Side-chain substitutions in a nanobody designed against a polymerase beta nucleotidyltransferase domain

The target was a polymerase beta nucleotidyltransferase domain-containing protein from the Patescibacteria group.

Target sequence: MNIRTPIELTQPDNELLTPLPIEALILFGSHAQNVASEWSDYDIAVLVKSNLSKQQRKQIYDKVYDLVSKKINRLVDIDIVFLPEAPMELQNHVAKYGKVLYEQNAQVFPRFRESVMRNYADFAPLRQIFQNATLARITP

Starting nanobody, numbered sequentially along the chain: QVQLVESGGGLVRTGGSLRLSCAASGSDLGITLVKWYRQAPGLQREWIATIDYRGRTEYASSVEGRFTGSRENEETVYLYLNNLEPEDTAVYYCEVSLRSSRQNYWGQGTQVTVSS

Predicted structure:
């Protein structure tokens, strides 16, 4: 057991998310890789069904922030990233090291992961494979 | 570009009170988290309080019970300093996280001087 307990959403938490156009919430960064301190920021990726308006983004941001903030022991930054708008490198990082907090069904994250790895290989052949090994050295 | 302004410092007698403010401008989405720090002459910067967007607070033991953080609105957070002592003399800074930006912002600081 690590001392820094990962975030875990309950069934009531999931029910608050179901009406929103959210396919998944994924923890990434130092907390997902079990190298965080009690002062480390939380990094949350949001996978969405479609492009969001500013109003929809604000609604989702506020709900996700509120849910995550209730699950943590310290008041630290919660960094929320919407995956369709994130750079490919970040999407690949989330696909490789992310831990699912919520998904609409068990196929959401596997499909995302497969799609990202396919796209990443298509646009960045052998060179990107070596760069992926380098990403492991960036995490604390 | 986002501008961050601390204000409310000044000279006060021991046992006195001040209200510091931390205000962000240039952002539509507002403050999600404010951390307050202070730095006394010759010392390292010390974390003293955190206030989140719902008004939840966390304090360093050195100030708990005397300092109170609160939110005015999405762009302004206050720190109430009560029962001030000479050792509270420092430059006070806020560091803010904004909904609209992934980077954090710092102000230039506001001086608090507590006289005996």
């Amino acid at each position: 057991m690590n001392i820094r307990t990962p975030i875990e959403l309950t069934q009531p938490d999931n029910e608050l998310l179901t009406p929103l156009p959210i396919e998944a919430l994924i923890l990434f960064g130092s907390h997902a890789q079990n190298v965080a301190s009690e002062w480390s920021d939380y990094d949350i990726a949001v996978l969405v069904k479609s492009n969001l308006s500013k109003q929809q983004r604000k609604q989702i941001y506020d709900k996700v922030y509120d849910l995550v903030s209730k699950k943590i022991n310290r008041l630290v930054d919660i960094d929320i990233v919407f995956l369709p708008e994130a750079p490919m490198e970040l999407q690949n990082h989330v696909a490789k090291y992310g831990k699912v907090l919520y998904e609409q069904n068990a196929q959401v994250f596997p499909r995302f992961r497969e799609s990202v790895m396919r796209n990443y290989a298509d646009f960045a052949p052998l060179r990107q494979i070596f760069q992926n090994a380098t990403l492991a050295r960036i995490t604390p | 570009q986002v501008q961050l302004v601390e204000s409310g410092g000044g000279l006060v007698r021991t046992g006195g009170s001040l209200r510091l403010s931390c205000a962000a401008s240039g952002s539509d989405l507002g403050i999600t988290l404010v951390k307050w720090y202070r730095q006394a002459p010759g010392l390292q910067r010390e974390w003293i309080a955190t206030i989140d967007y719902r008004g939840r607070t966390e304090y360093a033991s050195s100030v708990e019970g005397r300092f109170t953080g609160s939110r005015e609105n999405e762009e302004t957070v206050y720190l109430y300093l009560n029962n001030l002592e000479p050792e509270d003399t420092a430059v006070y800074y806020c560091e803010v996280s904004l909904r609209s930006s992934r980077q954090n912002y710092w102000g230039q600081g506001t001086q608090v001087t507590v006289s005996s």

All structures and binding outcomes described here were computed, and none was measured.

The first variant carried T32L in CDR1, where the binder's Thr32 had packed against the target's Tyr61 and Tyr65 and made a backbone hydrogen bond to the latter. The predicted verdict was a roughly equivalent binder, and the starting design remained the reference. Leucine retained only the Tyr61 contact, while the binder's Tyr53 shifted toward the target's Tyr61 and Asp62, which may have offset the losses.

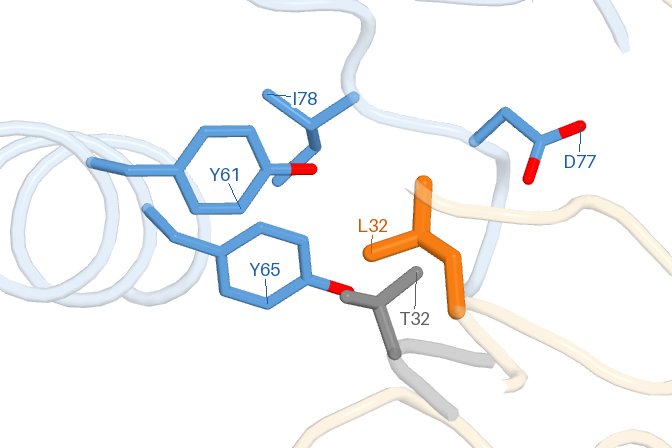
T32L, with the old side chain in gray, the new one in orange and the target's Tyr61, Tyr65, Asp77 and Ile78 in blue. Dashes in these pictures mark polar contacts in a single prediction; the description keeps to bonds found in a majority of the models.

R56E reversed the charge of the binder's Arg56, a CDR2 residue hydrogen-bonded to the target's Ser69. Versus the reference, this variant was predicted to bind worse. No reliable bound structure emerged. Glutamate is shorter than arginine and cannot donate a hydrogen bond when ionized, so it may have been unable to take over that role.

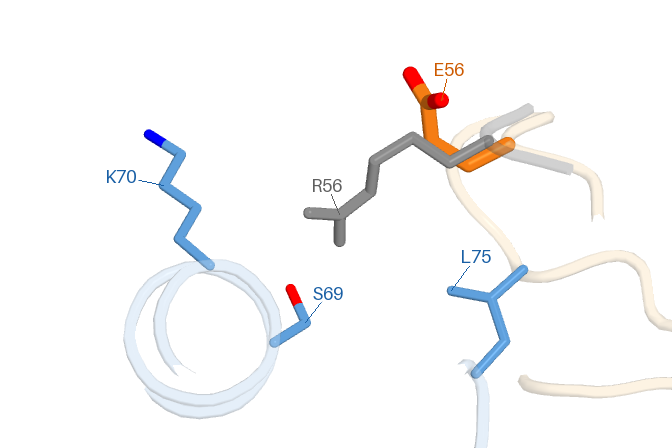
R56E beside the target's Ser69, Lys70 and Leu75.

R99D reversed a charge in CDR3. The binder's Arg99 had formed a salt bridge with the target's Asp62 and rested against Tyr61 and Lys58, close to the positive charge of that lysine. With R99D, the binder was expected to hold the target more tightly, and this variant became the reference. Aspartate only grazed Tyr61, while the binder's Tyr53 gained contacts with Tyr61 and Asp62. Relief of the repulsion from Lys58 plausibly outweighed the lost salt bridge.

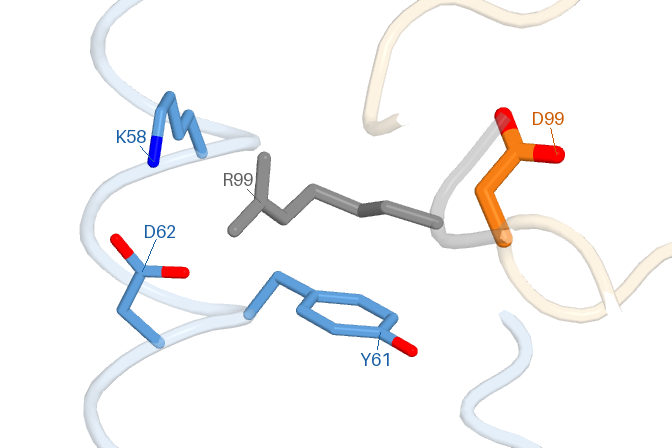
R99D with the target's Lys58, Tyr61 and Asp62.

Y53K replaced the binder's Tyr53 in CDR2, which now lay against the target's Tyr61, Asp62 and Tyr65 and hydrogen-bonded to Asp62. Benchmarked against the reference, the variant ranked lower for predicted binding. Lysine formed a salt bridge with Asp62 and still touched Tyr65, but lost Tyr61. An exposed ion pair was apparently a poor exchange for a broad ring fitted against this helix.

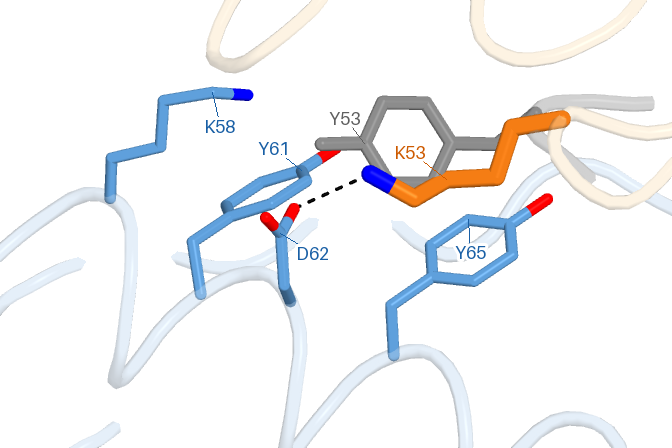
Y53K with the target's Lys58, Tyr61, Asp62 and Tyr65.

S97P altered the binder's Ser97 in CDR3, which had donated a hydrogen bond to the target's Asp77. The computed call was far worse, and the complex could not be modelled with confidence. Proline lacks both the hydroxyl and the backbone NH, and its ring restricts the chain, so it may have distorted the base of the loop as well as removing the bond.

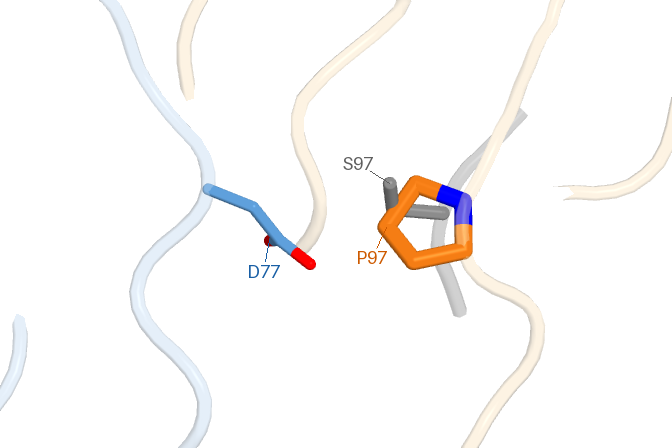
S97P laid onto the earlier design's pose, next to the target's Asp77.

T32Y put a large aromatic residue in place of the binder's Thr32, which in this reference packed against the target's Tyr61. The model estimated that the substitution greatly diminished binding, and it found no dependable pose. The ring was probably too bulky for a space that had accepted threonine and, in the starting design, leucine.

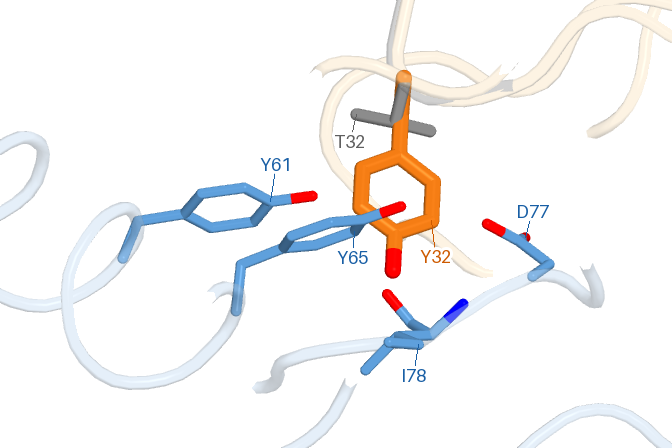
T32Y laid onto the earlier design's pose, among the target's Tyr61, Tyr65, Asp77 and Ile78.

T32S removed only a methyl group from the same threonine facing the target's Tyr61. The predicted verdict was a severely impaired binder, again without a trustworthy placement. Since serine keeps the hydroxyl, the result suggested that nonpolar surface mattered here, in keeping with the earlier tolerance of leucine.

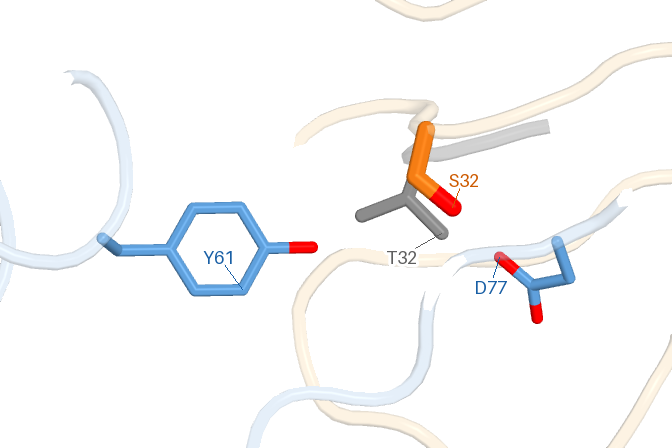
T32S near the target's Tyr61 and Asp77.

L33N changed the neighboring CDR1 residue, Leu33, which had packed against Val76 and Asp77 in a target loop. Relative to the reference, the variant was predicted to bind far worse, and its position on the target was left uncertain. Asparagine is close to leucine in size but polar, so the likely cause was the loss of hydrophobic packing against that loop.

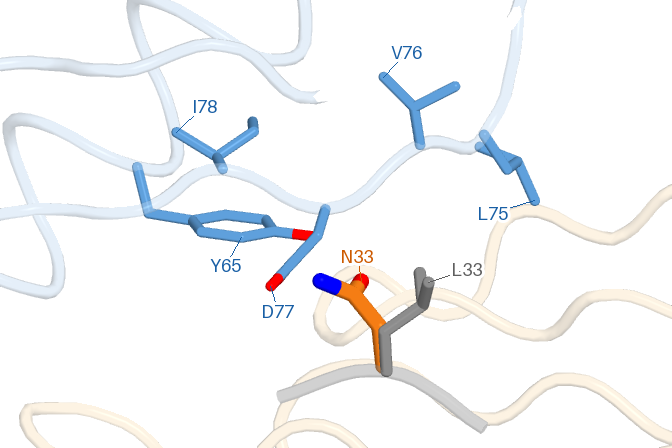
L33N laid onto the earlier design's pose, with the target's Tyr65, Leu75, Val76, Asp77 and Ile78.

R54F replaced the binder's Arg54 in CDR2, the salt-bridge partner of the target's Asp66. With this substitution, the binder was expected to hold the target much less tightly. It was modelled in a different pose, with phenylalanine against the target's Leu47, Leu83, Pro84, Gln91 and Phe112 and a backbone hydrogen bond to Ser50. These contacts belonged to another site, and the move suggested that the salt bridge had helped to anchor the original arrangement.

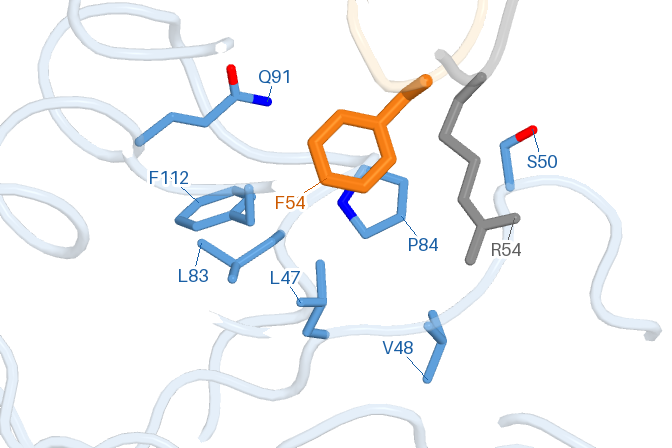
R54F, with the old binder laid onto the new pose near the target's Leu47, Ser50, Leu83, Pro84, Gln91 and Phe112.

Y53G removed the binder side chain that had spanned the target's Tyr61, Asp62 and Tyr65. In predicted binding, the variant ranked far below the reference, and no convincing complex was obtained. Lysine had preserved some contact and cost less, whereas glycine offered no side chain and a more flexible backbone. Together the two variants pointed to this tyrosine as a central support of the interface.

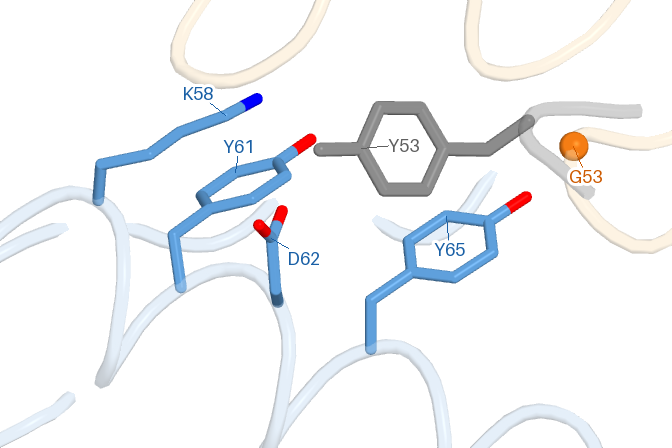
Y53G with the target's Lys58, Tyr61, Asp62 and Tyr65.

T32Q placed a longer, polar side chain where the binder's Thr32 met the target's Tyr61. The computed call was worse. Glutamine hydrogen-bonded to Tyr61 instead of packing against it, and the binder's Glu74 gained a salt bridge with the target's Lys58, but these additions evidently did not compensate. Taken together, the substitutions at this position suggested a preference for a modestly sized side chain with an exposed methyl group.

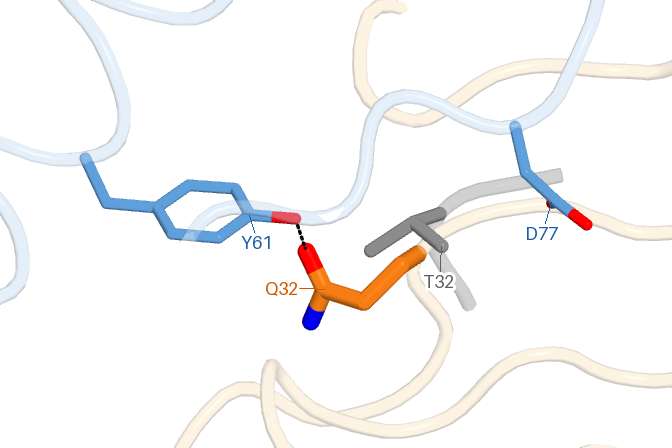
T32Q near the target's Tyr61 and Asp77.

L29Y enlarged the binder's Leu29 in CDR1, which had rested on the target's Lys58 and Tyr61. The model estimated that this boosted binding, and the variant, which retained R99D, became the reference. Tyrosine kept both partners, the binder's Asp99 packed more fully against Tyr61, and its Ser97 lost the hydrogen bond to the target's Asp77. A flat ring may have covered the lysine chain and the adjacent tyrosine better than leucine had.

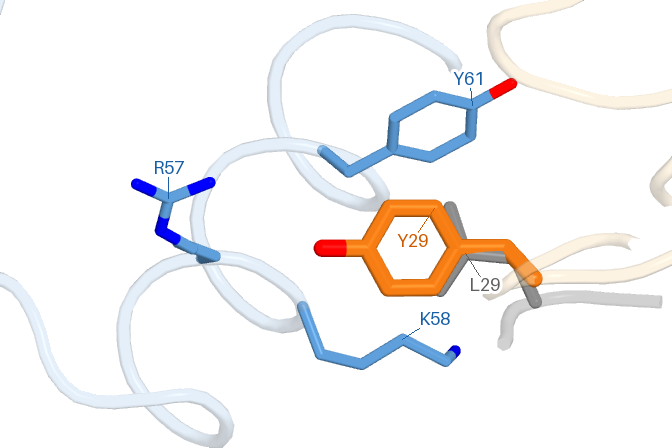
L29Y with the target's Arg57, Lys58 and Tyr61.

L33Y made the same exchange at the binder's Leu33, still seated against the target's Val76 and Asp77. The predicted verdict was an impaired binder. Tyrosine packed against Leu75, Val76 and Asp77 and hydrogen-bonded to the backbone of Leu75 and Asp77. However, the binder's Thr32 lost a hydrogen bond it had by then formed with Asp77, and its Asp99 no longer packed on the target's Tyr61. The larger ring may have displaced its neighbors, although contacts gained elsewhere left the explanation uncertain.

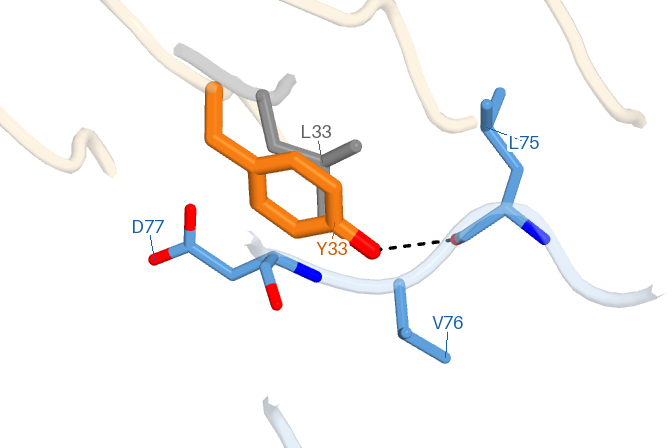
L33Y against the target's Leu75, Val76 and Asp77.

S101T added a methyl group to the binder's Ser101 in CDR3, which had only brushed the target's Asp79. The variant was predicted to bind about as well as the reference and was not carried forward. Threonine made no consistent contact with the target, as might be expected of a conservative change at the margin of the interface.

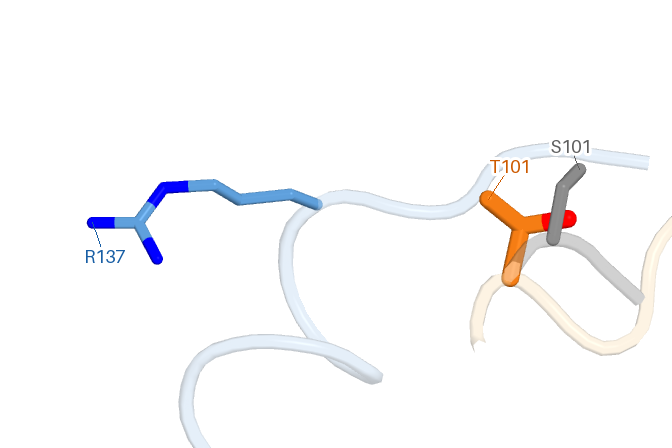
S101T with the target's Arg137.

S100N altered the adjacent Ser100 of the binder, which likewise had only a glancing contact with the target's Asp79. The variant was expected to bind more tightly and became the reference. Asparagine had no persistent partner on the target, so the contacts did not explain the gain, and an effect on the shape of CDR3 remained conjecture.

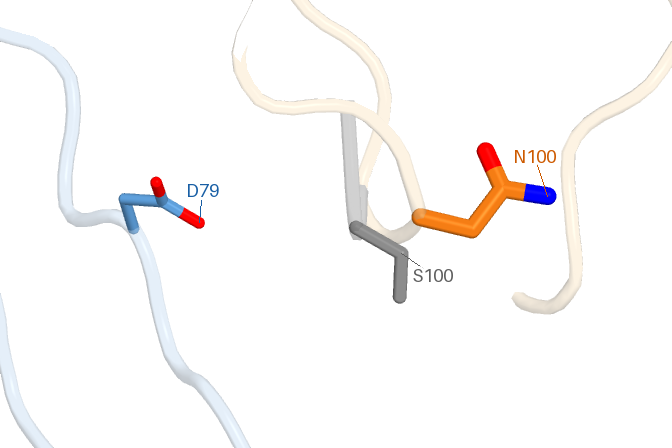
S100N near the target's Asp79.

The best design overall thus combined R99D, L29Y and S100N. It ranked far above the starting nanobody in predicted binding, and its interface was modelled with confidence.

Final sequence: QVQLVESGGGLVRTGGSLRLSCAASGSDYGITLVKWYRQAPGLQREWIATIDYRGRTEYASSVEGRFTGSRENEETVYLYLNNLEPEDTAVYYCEVSLDNSRQNYWGQGTQVTVSS

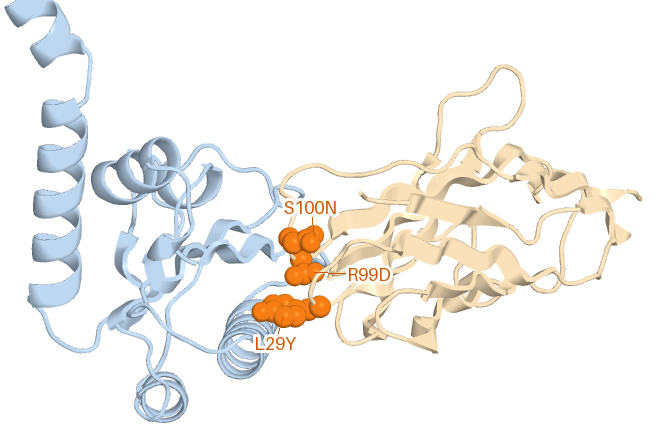
The final complex, with the target in pale blue, the binder in pale orange and the side chains that differ from the start as orange spheres.

Against the target helix running through Arg57 to Asp66, the predictions favored aromatic packing and matched charges. Tyrosine suited binder position 29, over Arg57, Lys58 and Tyr61, and position 53, over Tyr61, Asp62 and Tyr65. Arginine at 54 complemented Asp66, whereas near Lys58, aspartate at 99 was preferred to arginine. Along the target loop from Arg74 to Asp77, they favored retaining a compact threonine at binder position 32, hydrophobic leucine at 33, serine at 97 and arginine at 56. The binder's Glu58 paired with the target's Arg74, and its Arg102 with Asp43 and Asp79, although neither was varied. At the margin, asparagine was preferred at 100, and either serine or threonine served at 101.

The predictions argued against losing the ring at binder position 53 or the positive charge at 54 and 56, against proline at 97, and against tyrosine or polar amides at 32 and 33. Even trimming Thr32 to serine was costly. New hydrogen bonds and salt bridges were no guarantee of stronger predicted binding when they came at the expense of existing packing.